# Designing a minibinder for a Cytophagales prolyl isomerase

A binder for this peptidyl-prolyl cis-trans isomerase from Cytophagales faces a mixed surface. Aromatic and aliphatic side chains lie among charged residues, histidines and exposed backbone. Covering the oily groups releases water, but any polar group covered along with them needs a new hydrogen-bond partner.

Target sequence: MIAEKNKVITISYRLLADDGESGMEFYEEVTSEQPFAFLFGQQYILPKLEEAIAGKEAGETFSVFIDFENGYGDYLEERRVIIPKANFKEEGKKNKDVLRVGNVIPMKDDQGNQMRGEIIKVDYMGVHMDFNPPLAGYDLQFDGKIESIREATSEEIEHGHAHGPGGHQH

Starting binder, 69 residues: MTEVEKAKKILQDYLFESNDLTPMLVYKKLSNGPKEVRDALDIVIKEGFKEGKPPRDVFKELFFGIKVN

Predicted complex (target, then binder):
């Protein structure tokens, strides 16, 4: 049984990421104890990662380099903004460390969509926030293993996604 | 609010406190959530396919404010 259309795949992996300065550094891990389950061919994962998995069997490993253009895209300077400290007054009452550098704060854009801003610094101009998605501008290295492959159920195919980790129904 | 708008809010509220999310890991966390979250996920994914927006793009827009095409 191979990774292909109408299959539910579970994977584990380590991700290293490089912003062009420090070289590849550890960024995230998905363990074999809590693997990532997805319906193949429906764009739940990066296209280059799916290409590296395609045609492989359970138990096989994969290793793939993905440049930022095929990863999470360009880093955009216009997604960095300065927000007045007063906008965080109510949040500051609940969490006195809310403006800590590196803290990620969910906010809404002009159309009501949720955004996530990372605090870069706080100075006399306000709170400097970075609304780029995680890993924007980063080159990526995925190293992982296919933990299992199964046939998708007719319901999963009809709905277009896997039902729970490894296909369990609840 | 429409059923789809309600479902989107359920997903957004569920991950409100989550840090270090990538669009890929958003799906992992939602699909492992409680029944209410999983039911809302089904609704949002189906609407995305109807609109020609695959899941990766739906999650980029919904959680990160990224417009795709």
């Amino acid at each position: 049984m191979i990774a292909e259309k109408n299959k539910v795949i579970t994977i584990s992996y380590r991700l290293l990421a490089d912003d062009g300065e420090s070289g590849m550094e550890f960024y995230e891990e998905v363990t074999s104890e809590q693997p990532f389950a997805f319906l193949f061919g429906q764009q739940y994962i990066l296209p280059k990662l799916e290409e590296a998995i395609a045609g492989k069997e359970a138990g096989e490993t994969f290793s793939v380099f993905i440049d930022f253009e095929n990863g999470y895209g360009d880093y955009l300077e216009e997604r960095r903004v300065i927000i007045p400290k007063a906008n965080f007054k109510e949040e500051g009452k609940k969490n006195k460390d809310v403006l800590r550098v590196g803290n990620v704060i969910p906010m809404k854009d002009d159309q009501g969509n949720q955004m996530r801003g990372e605090i870069i610094k706080v100075d006399y101009m306000g709170v400097h926030m970075d609304f780029n998605p995680p890993l924007a501008g980063y080159d990526l290295q995925f190293d992982g293993k296919i933990e299992s492959i199964r046939e998708a159920t007719s319901e999963e195919i009809e709905h277009g996604h896997a039902h729970g980790p490894g296909g369990h129904q609840h | 609010m429409t059923e789809v708008e309600k479902a989107k809010k359920i997903l957004q509220d569920y991950l409100f406190e989550s840090n270090d999310l990538t669009p890929m890991l958003v799906y992992k966390k939602l699909s492992n959530g409680p029944k209410e979250v999983r039911d809302a996920l089904d609704i949002v994914i189906k609407e995305g396919f109807k609109e020609g927006k695959p899941p990766r793009d739906v999650f980029k827009e919904l959680f990160f404010g990224i417009k795709v095409n």

All structures and binding effects here are model predictions, and experiments might show something different. Each round makes substitutions in the best design so far and is compared with it. Only improvements carry forward.

## 1. S18I and M24D

With S18I and M24D, predicted binding is much weaker. Binder M24, in helix 2, nestles among target Y13, F36, I45 and L49. Aspartate leaves this hydrophobic pocket and hydrogen-bonds to target Y72, while loop position 18 keeps its backbone bond to target R116. The vacated pocket is the likelier cause.

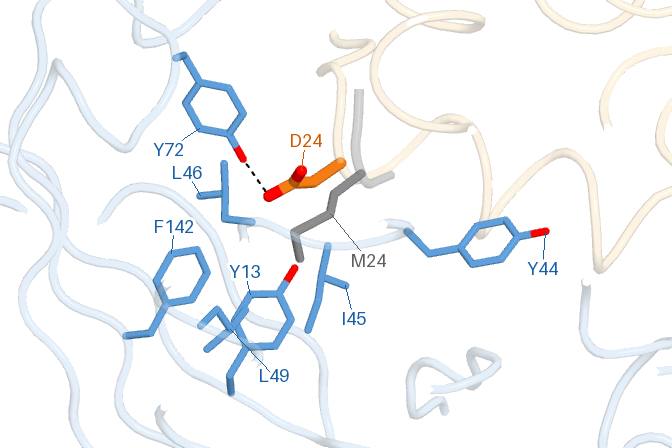
M24D near target Y13, I45, L49 and Y72, with the old side chain gray, the new one orange and target residues blue. These views use one predicted model apiece and draw its polar contacts as dashes; only those that persist from model to model count as bonds in the text.

## 2. F16Y and L62Y

The F16Y and L62Y variant underperforms badly in silico. Either ring at position 16, in helix 1, rests against target P106. In helix 4, tyrosine 62 loses leucine's backbone hydrogen bond with target Q114, and binder R56 slips off target Y44 and I45. These losses may contribute, though neither substitution is tested alone.

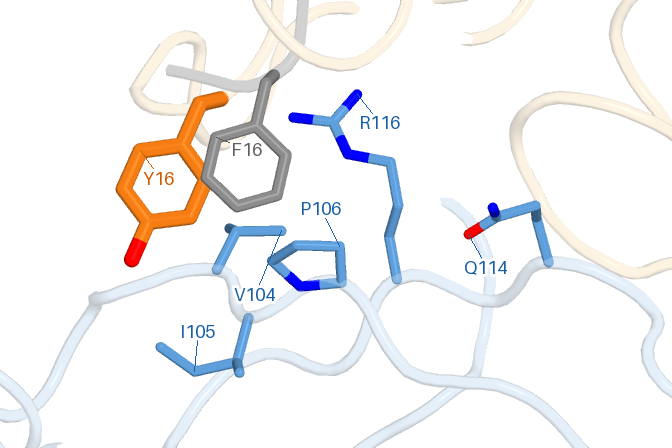
F16Y beside target V104, P106, Q114 and R116.

## 3. L25I and D42Q

L25I and D42Q leave predicted binding essentially unchanged, and neither is kept. Isoleucine preserves helix 2's contact with target E28. In helix 3, glutamine trades aspartate's hydrogen bond to target H161 for one to H159 and lies against both rings. A negative charge therefore seems dispensable here.

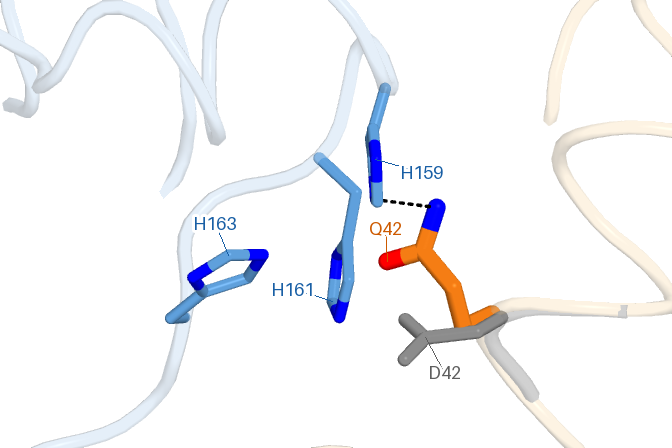
D42Q with target H159, H161 and H163.

## 4. T22N and P55A

The modelled interaction gets far weaker with T22N and P55A. In the loop before helix 2, asparagine bonds to target E28, which threonine only grazed. Alanine 55, in helix 4, still meets target Y44, although binder Y27 loses target F38. These contacts hardly explain the drop; removing proline's backbone restraint is one possible cause.

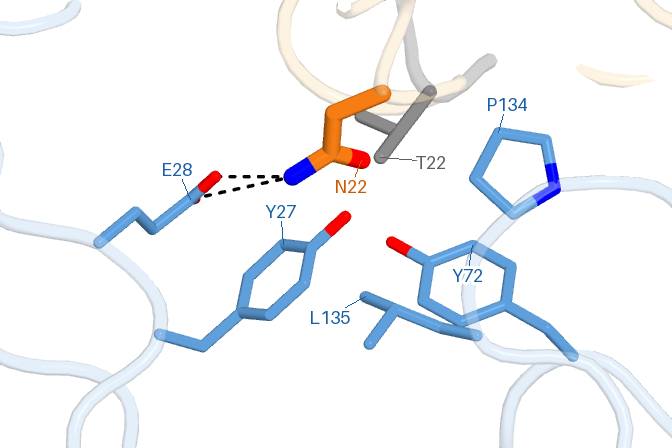
T22N near target Y27, E28, Y72 and P134.

## 5. K60F and F63Y

K60F with F63Y outperforms the starting design in silico, and both carry forward. In helix 4, lysine 60 had no lasting partner, whereas phenylalanine lies against target P133, a pairing that suits proline's nonpolar ring. Position 63 goes from marginal contact to leaning on and hydrogen-bonding with target R116, which also gains bonds from binder F16 and N19. Either substitution, or both, could supply the gain.

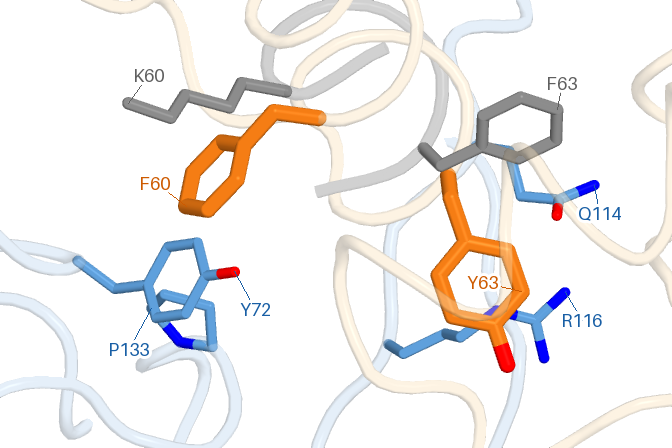
F63Y and K60F with target Y72, Q114, R116 and P133.

## 6. T22V, N32P and F49H

Together, T22V, N32P and F49H are predicted to weaken binding. Binder T22 now touches target Y27 and bonds to E28; valine, lacking a hydroxyl, keeps only the Y27 contact. Histidine 49, in helix 3, loses phenylalanine's contact with target G160. Position 32 had little contact to lose, but proline may disturb helix 2.

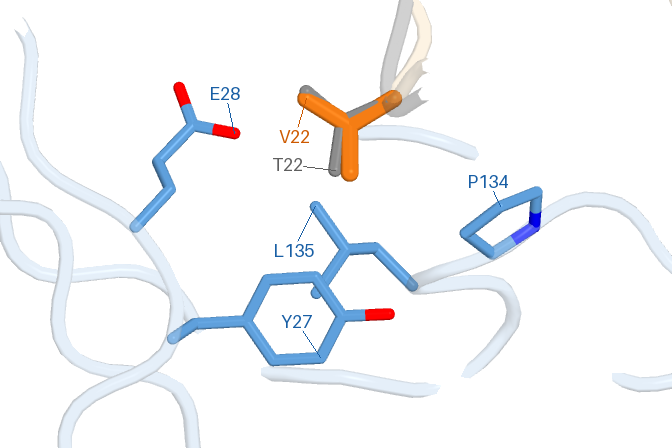
T22V beside target Y27, E28, P134 and L135.

## 7. N32F and I45K

Predicted binding falls sharply with N32F and I45K. Phenylalanine 32 gains contact with target Q34, P165 and G166. Binder I45, in helix 3, had bridged target Y44 and H161, but lysine reaches only H161, and binder D42 loses its bond to that histidine. A charged side chain probably suits this spot between rings poorly.

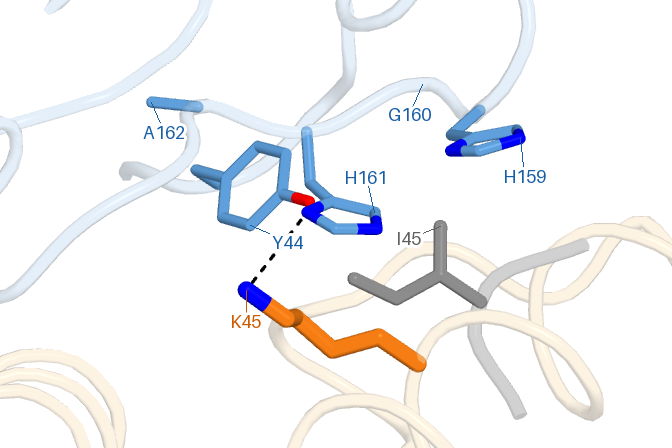
I45K with target Y44, H159, G160 and H161.

## 8. F49Y and F64L

F49Y plus F64L underperforms in silico. Tyrosine 49 stays against target G160 and adds a bond to its backbone. Leucine 64, in helix 4, still touches target P133 and P134 and gains a backbone bond with R116, while binder Q12 loses one to Q114. The contacts give no clear explanation, though leucine may cover the prolines less well than a ring.

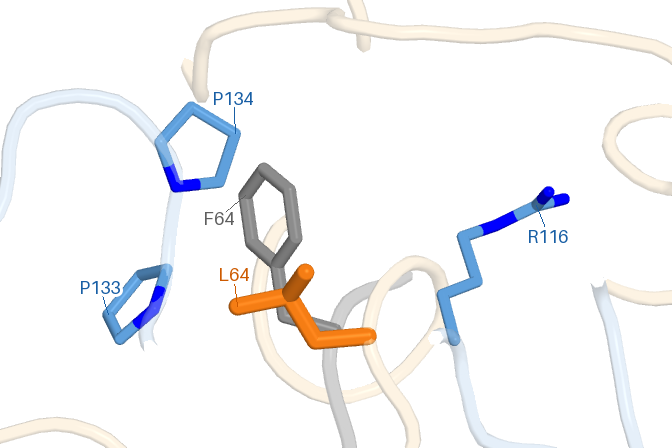
F64L beside target R116, P133 and P134.

## 9. T22P and P23S

T22P and P23S make the modelled interaction much weaker. Proline 22 touches target Y27 and Y72 but cannot reproduce threonine's bond to E28. Serine 23 largely gives up the original proline's contact with Y72, and binder N19 loses target V104 and R116. Shifting the proline may reshape the entry to helix 2.

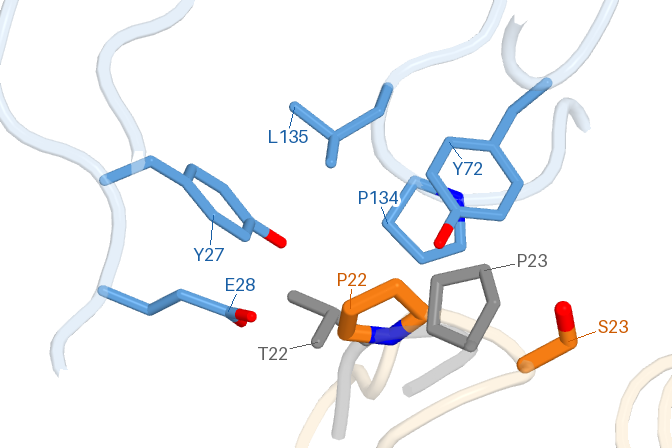
T22P and P23S near target Y27, E28 and Y72.

## 10. K28R and L62Y

With K28R and L62Y, predicted binding is weaker. Arginine in helix 2 repeats lysine's contact with target F36 and its bond to the Q34 backbone. Position 62 only skims target Q114 with either residue. The direct contacts do not explain the result, but binder T22 loses target Y27 and E28, and L62Y has now appeared in two setbacks.

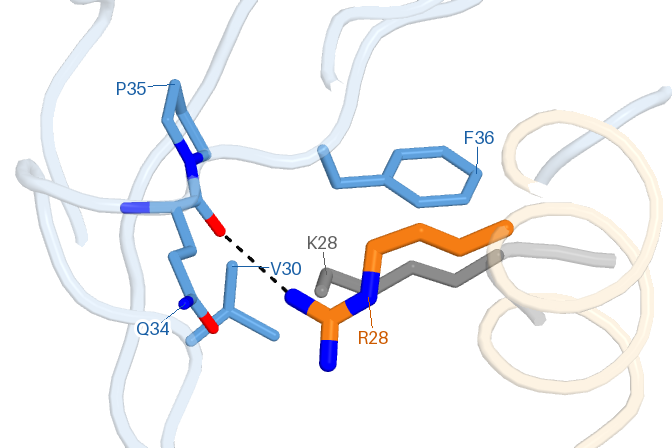
K28R with target V30, Q34, P35 and F36.

## 11. D42G and P54Q

The pair D42G and P54Q is predicted to weaken binding. Glycine removes the hydrogen bond and most of the contact with target H161, and may loosen helix 3. Glutamine 54 keeps its loop against target Q43, but without proline's rigidity, and binder P55 loses Q43. Both lost contact and added flexibility could matter.

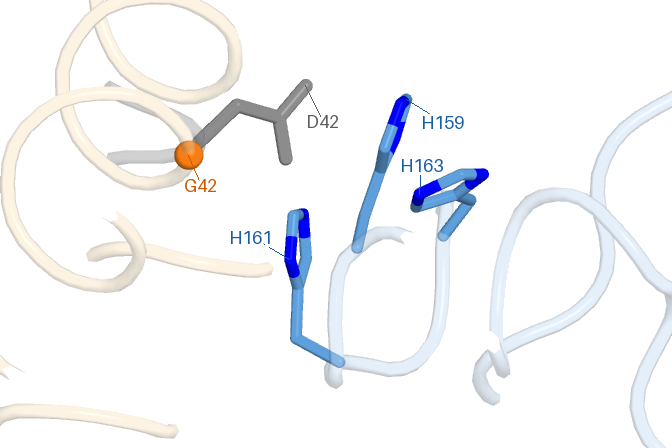
D42G near target H159, H161 and H163.

## 12. E17D and G48A

Predicted binding is stronger with E17D and G48A, so both are kept. Neither loop position 17 nor position 48 in helix 3 holds a contact with the target, before or after. Elsewhere, binder F49 gains target Q42, while binder R56 gains target I45 and a bond to the Q43 backbone. The benefit is presumably indirect, perhaps because alanine steadies a helix better than glycine.

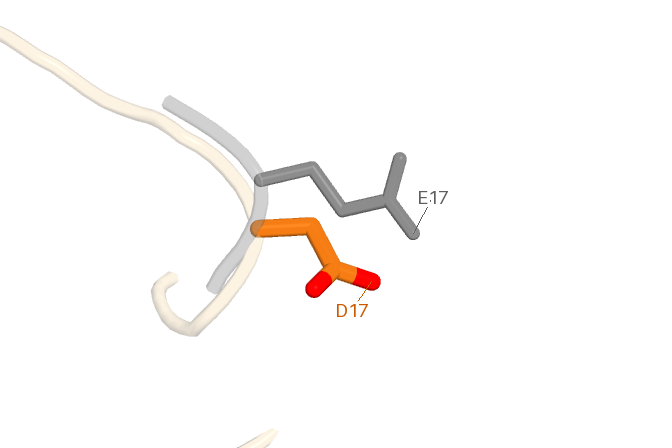
E17D, with no target residue close enough to be drawn.

## 13. F64W and G65K

F64W and G65K make no appreciable difference to the modelled interaction and are set aside. Tryptophan extends beyond target P133 and P134 to neighbors including V104, and bonds to the backbones of R116 and F131. Lysine 65, in the final loop, replaces glycine's backbone bond with target Q114 by contact with M115. Gains and losses may cancel, and a wider footprint need not mean an improvement.

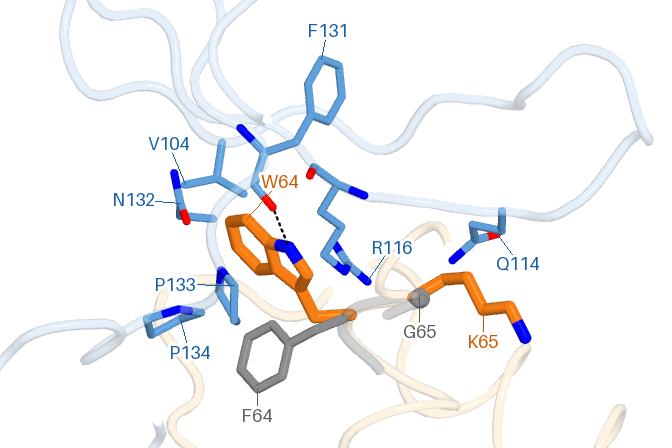
F64W and G65K among target V104, Q114, R116, F131, P133 and P134.

## 14. M24Q and F64L

The variant carrying M24Q and F64L underperforms by a wide margin in silico. Glutamine, like aspartate earlier, abandons the hydrophobic pocket for a bond to target Y72. Leucine 64 again bonds to the target R116 backbone but loses P134. The drop exceeds that of round 8, which also included F64L, suggesting that even an uncharged polar residue poorly replaces M24.

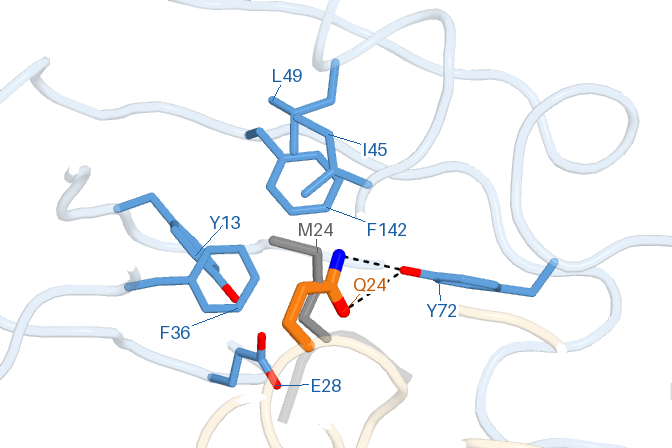
M24Q with target Y13, F36, I45, L49 and Y72.

## 15. D42S, Y63W and G65V

The modelled interaction gets weaker with D42S, Y63W and G65V. Serine 42 still bonds to target H161 but no longer lies against its ring. Tryptophan 63 loses tyrosine's contact with target R116, valine 65 loses the backbone bond with Q114, and binder I66 leaves target P133. The cost may be spread across all three substitutions.

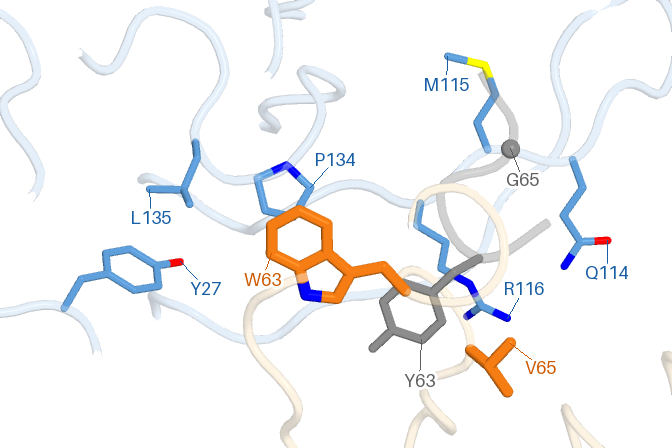
Y63W and G65V near target Q114, M115, R116 and P134.

## 16. F49K, R56L and G65A

Predicted binding is weaker after F49K, R56L and G65A. Lysine 49 stays by target G160 and replaces the ring's contact with target Q42 by a hydrogen bond. Leucine 56, in helix 4, keeps the backbone pairing with target Q43 but lacks arginine's additional bond there. Alanine 65 exchanges the target Q114 bond for contact with M115, as lysine did without a net penalty, which points tentatively to positions 49 and 56.

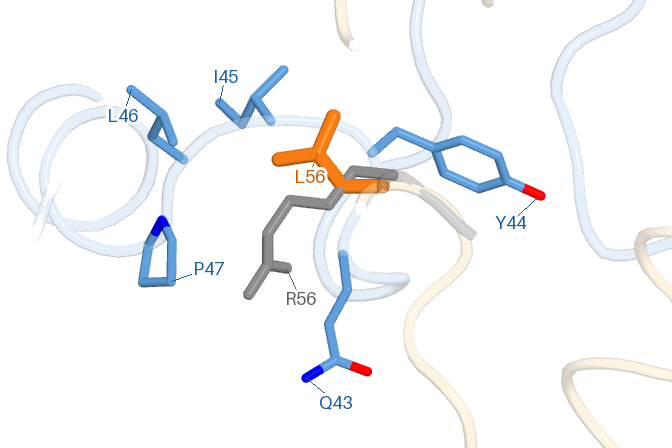
R56L along target Q43, Y44, I45, L46 and P47.

## 17. N19T, D20L and F60Y

N19T, D20L and F60Y are predicted to strengthen binding, and all are kept. Tyrosine 60 retains target P133, reaches Y72 and bonds to its backbone, a plausible use of the added hydroxyl. In the loop, threonine 19 gives up asparagine's bond to target R116, and position 20 remains peripheral. Binder L21, however, gains target Y27 and P134, so loop adjustment may share the credit.

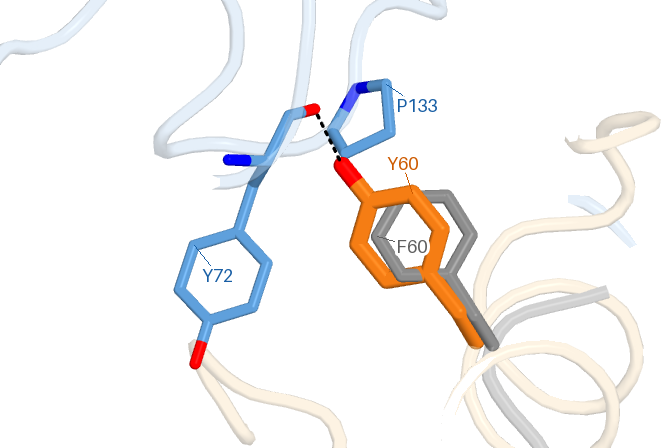
F60Y with target Y72 and P133.

## The resulting design

The overall best design comes from round 17 and far outperforms the start in silico, with a confidently predicted interface. Its net substitutions are E17D, N19T, D20L, G48A, K60Y and F63Y.

Final sequence: MTEVEKAKKILQDYLFDSTLLTPMLVYKKLSNGPKEVRDALDIVIKEAFKEGKPPRDVFYELYFGIKVN

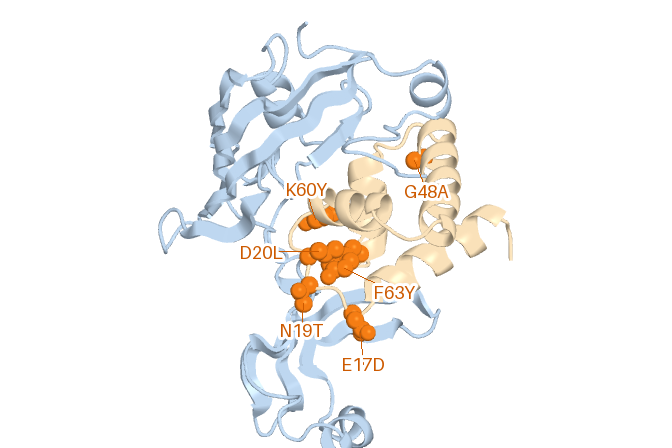
The final complex, with the target pale blue, the binder pale orange and side chains that differ from the start as orange spheres.

## What this target wants from a binder

The predictions favor a hydrophobic anchor at binder position 24, where methionine sits among target Y13, F36, I45, L49 and F142. Around target Y44, the favored design retains nonpolar I45, P55 and aromatic Y27, F49 and F59, with R56 bonding to the target Q43 backbone. Helix 4 does well with aromatic side chains: Y60 and F64 over the target's prolines, and Y63 against target R116.

At the edges, the predictions favor keeping binder T22 for target E28, P23 for target Y72, and K28 for the target Q34 backbone. Position 42 appears to need a polar side chain long enough to lie against the histidines, such as aspartate or glutamine. Alanine at 48 may help indirectly.

The predictions argue most clearly against polar residues at 24. Lysine at 45, tyrosine at 62, leucine at 64 and removal of the interface prolines also accompany weaker predicted binding. Because every round combines substitutions, each single-position preference remains an inference.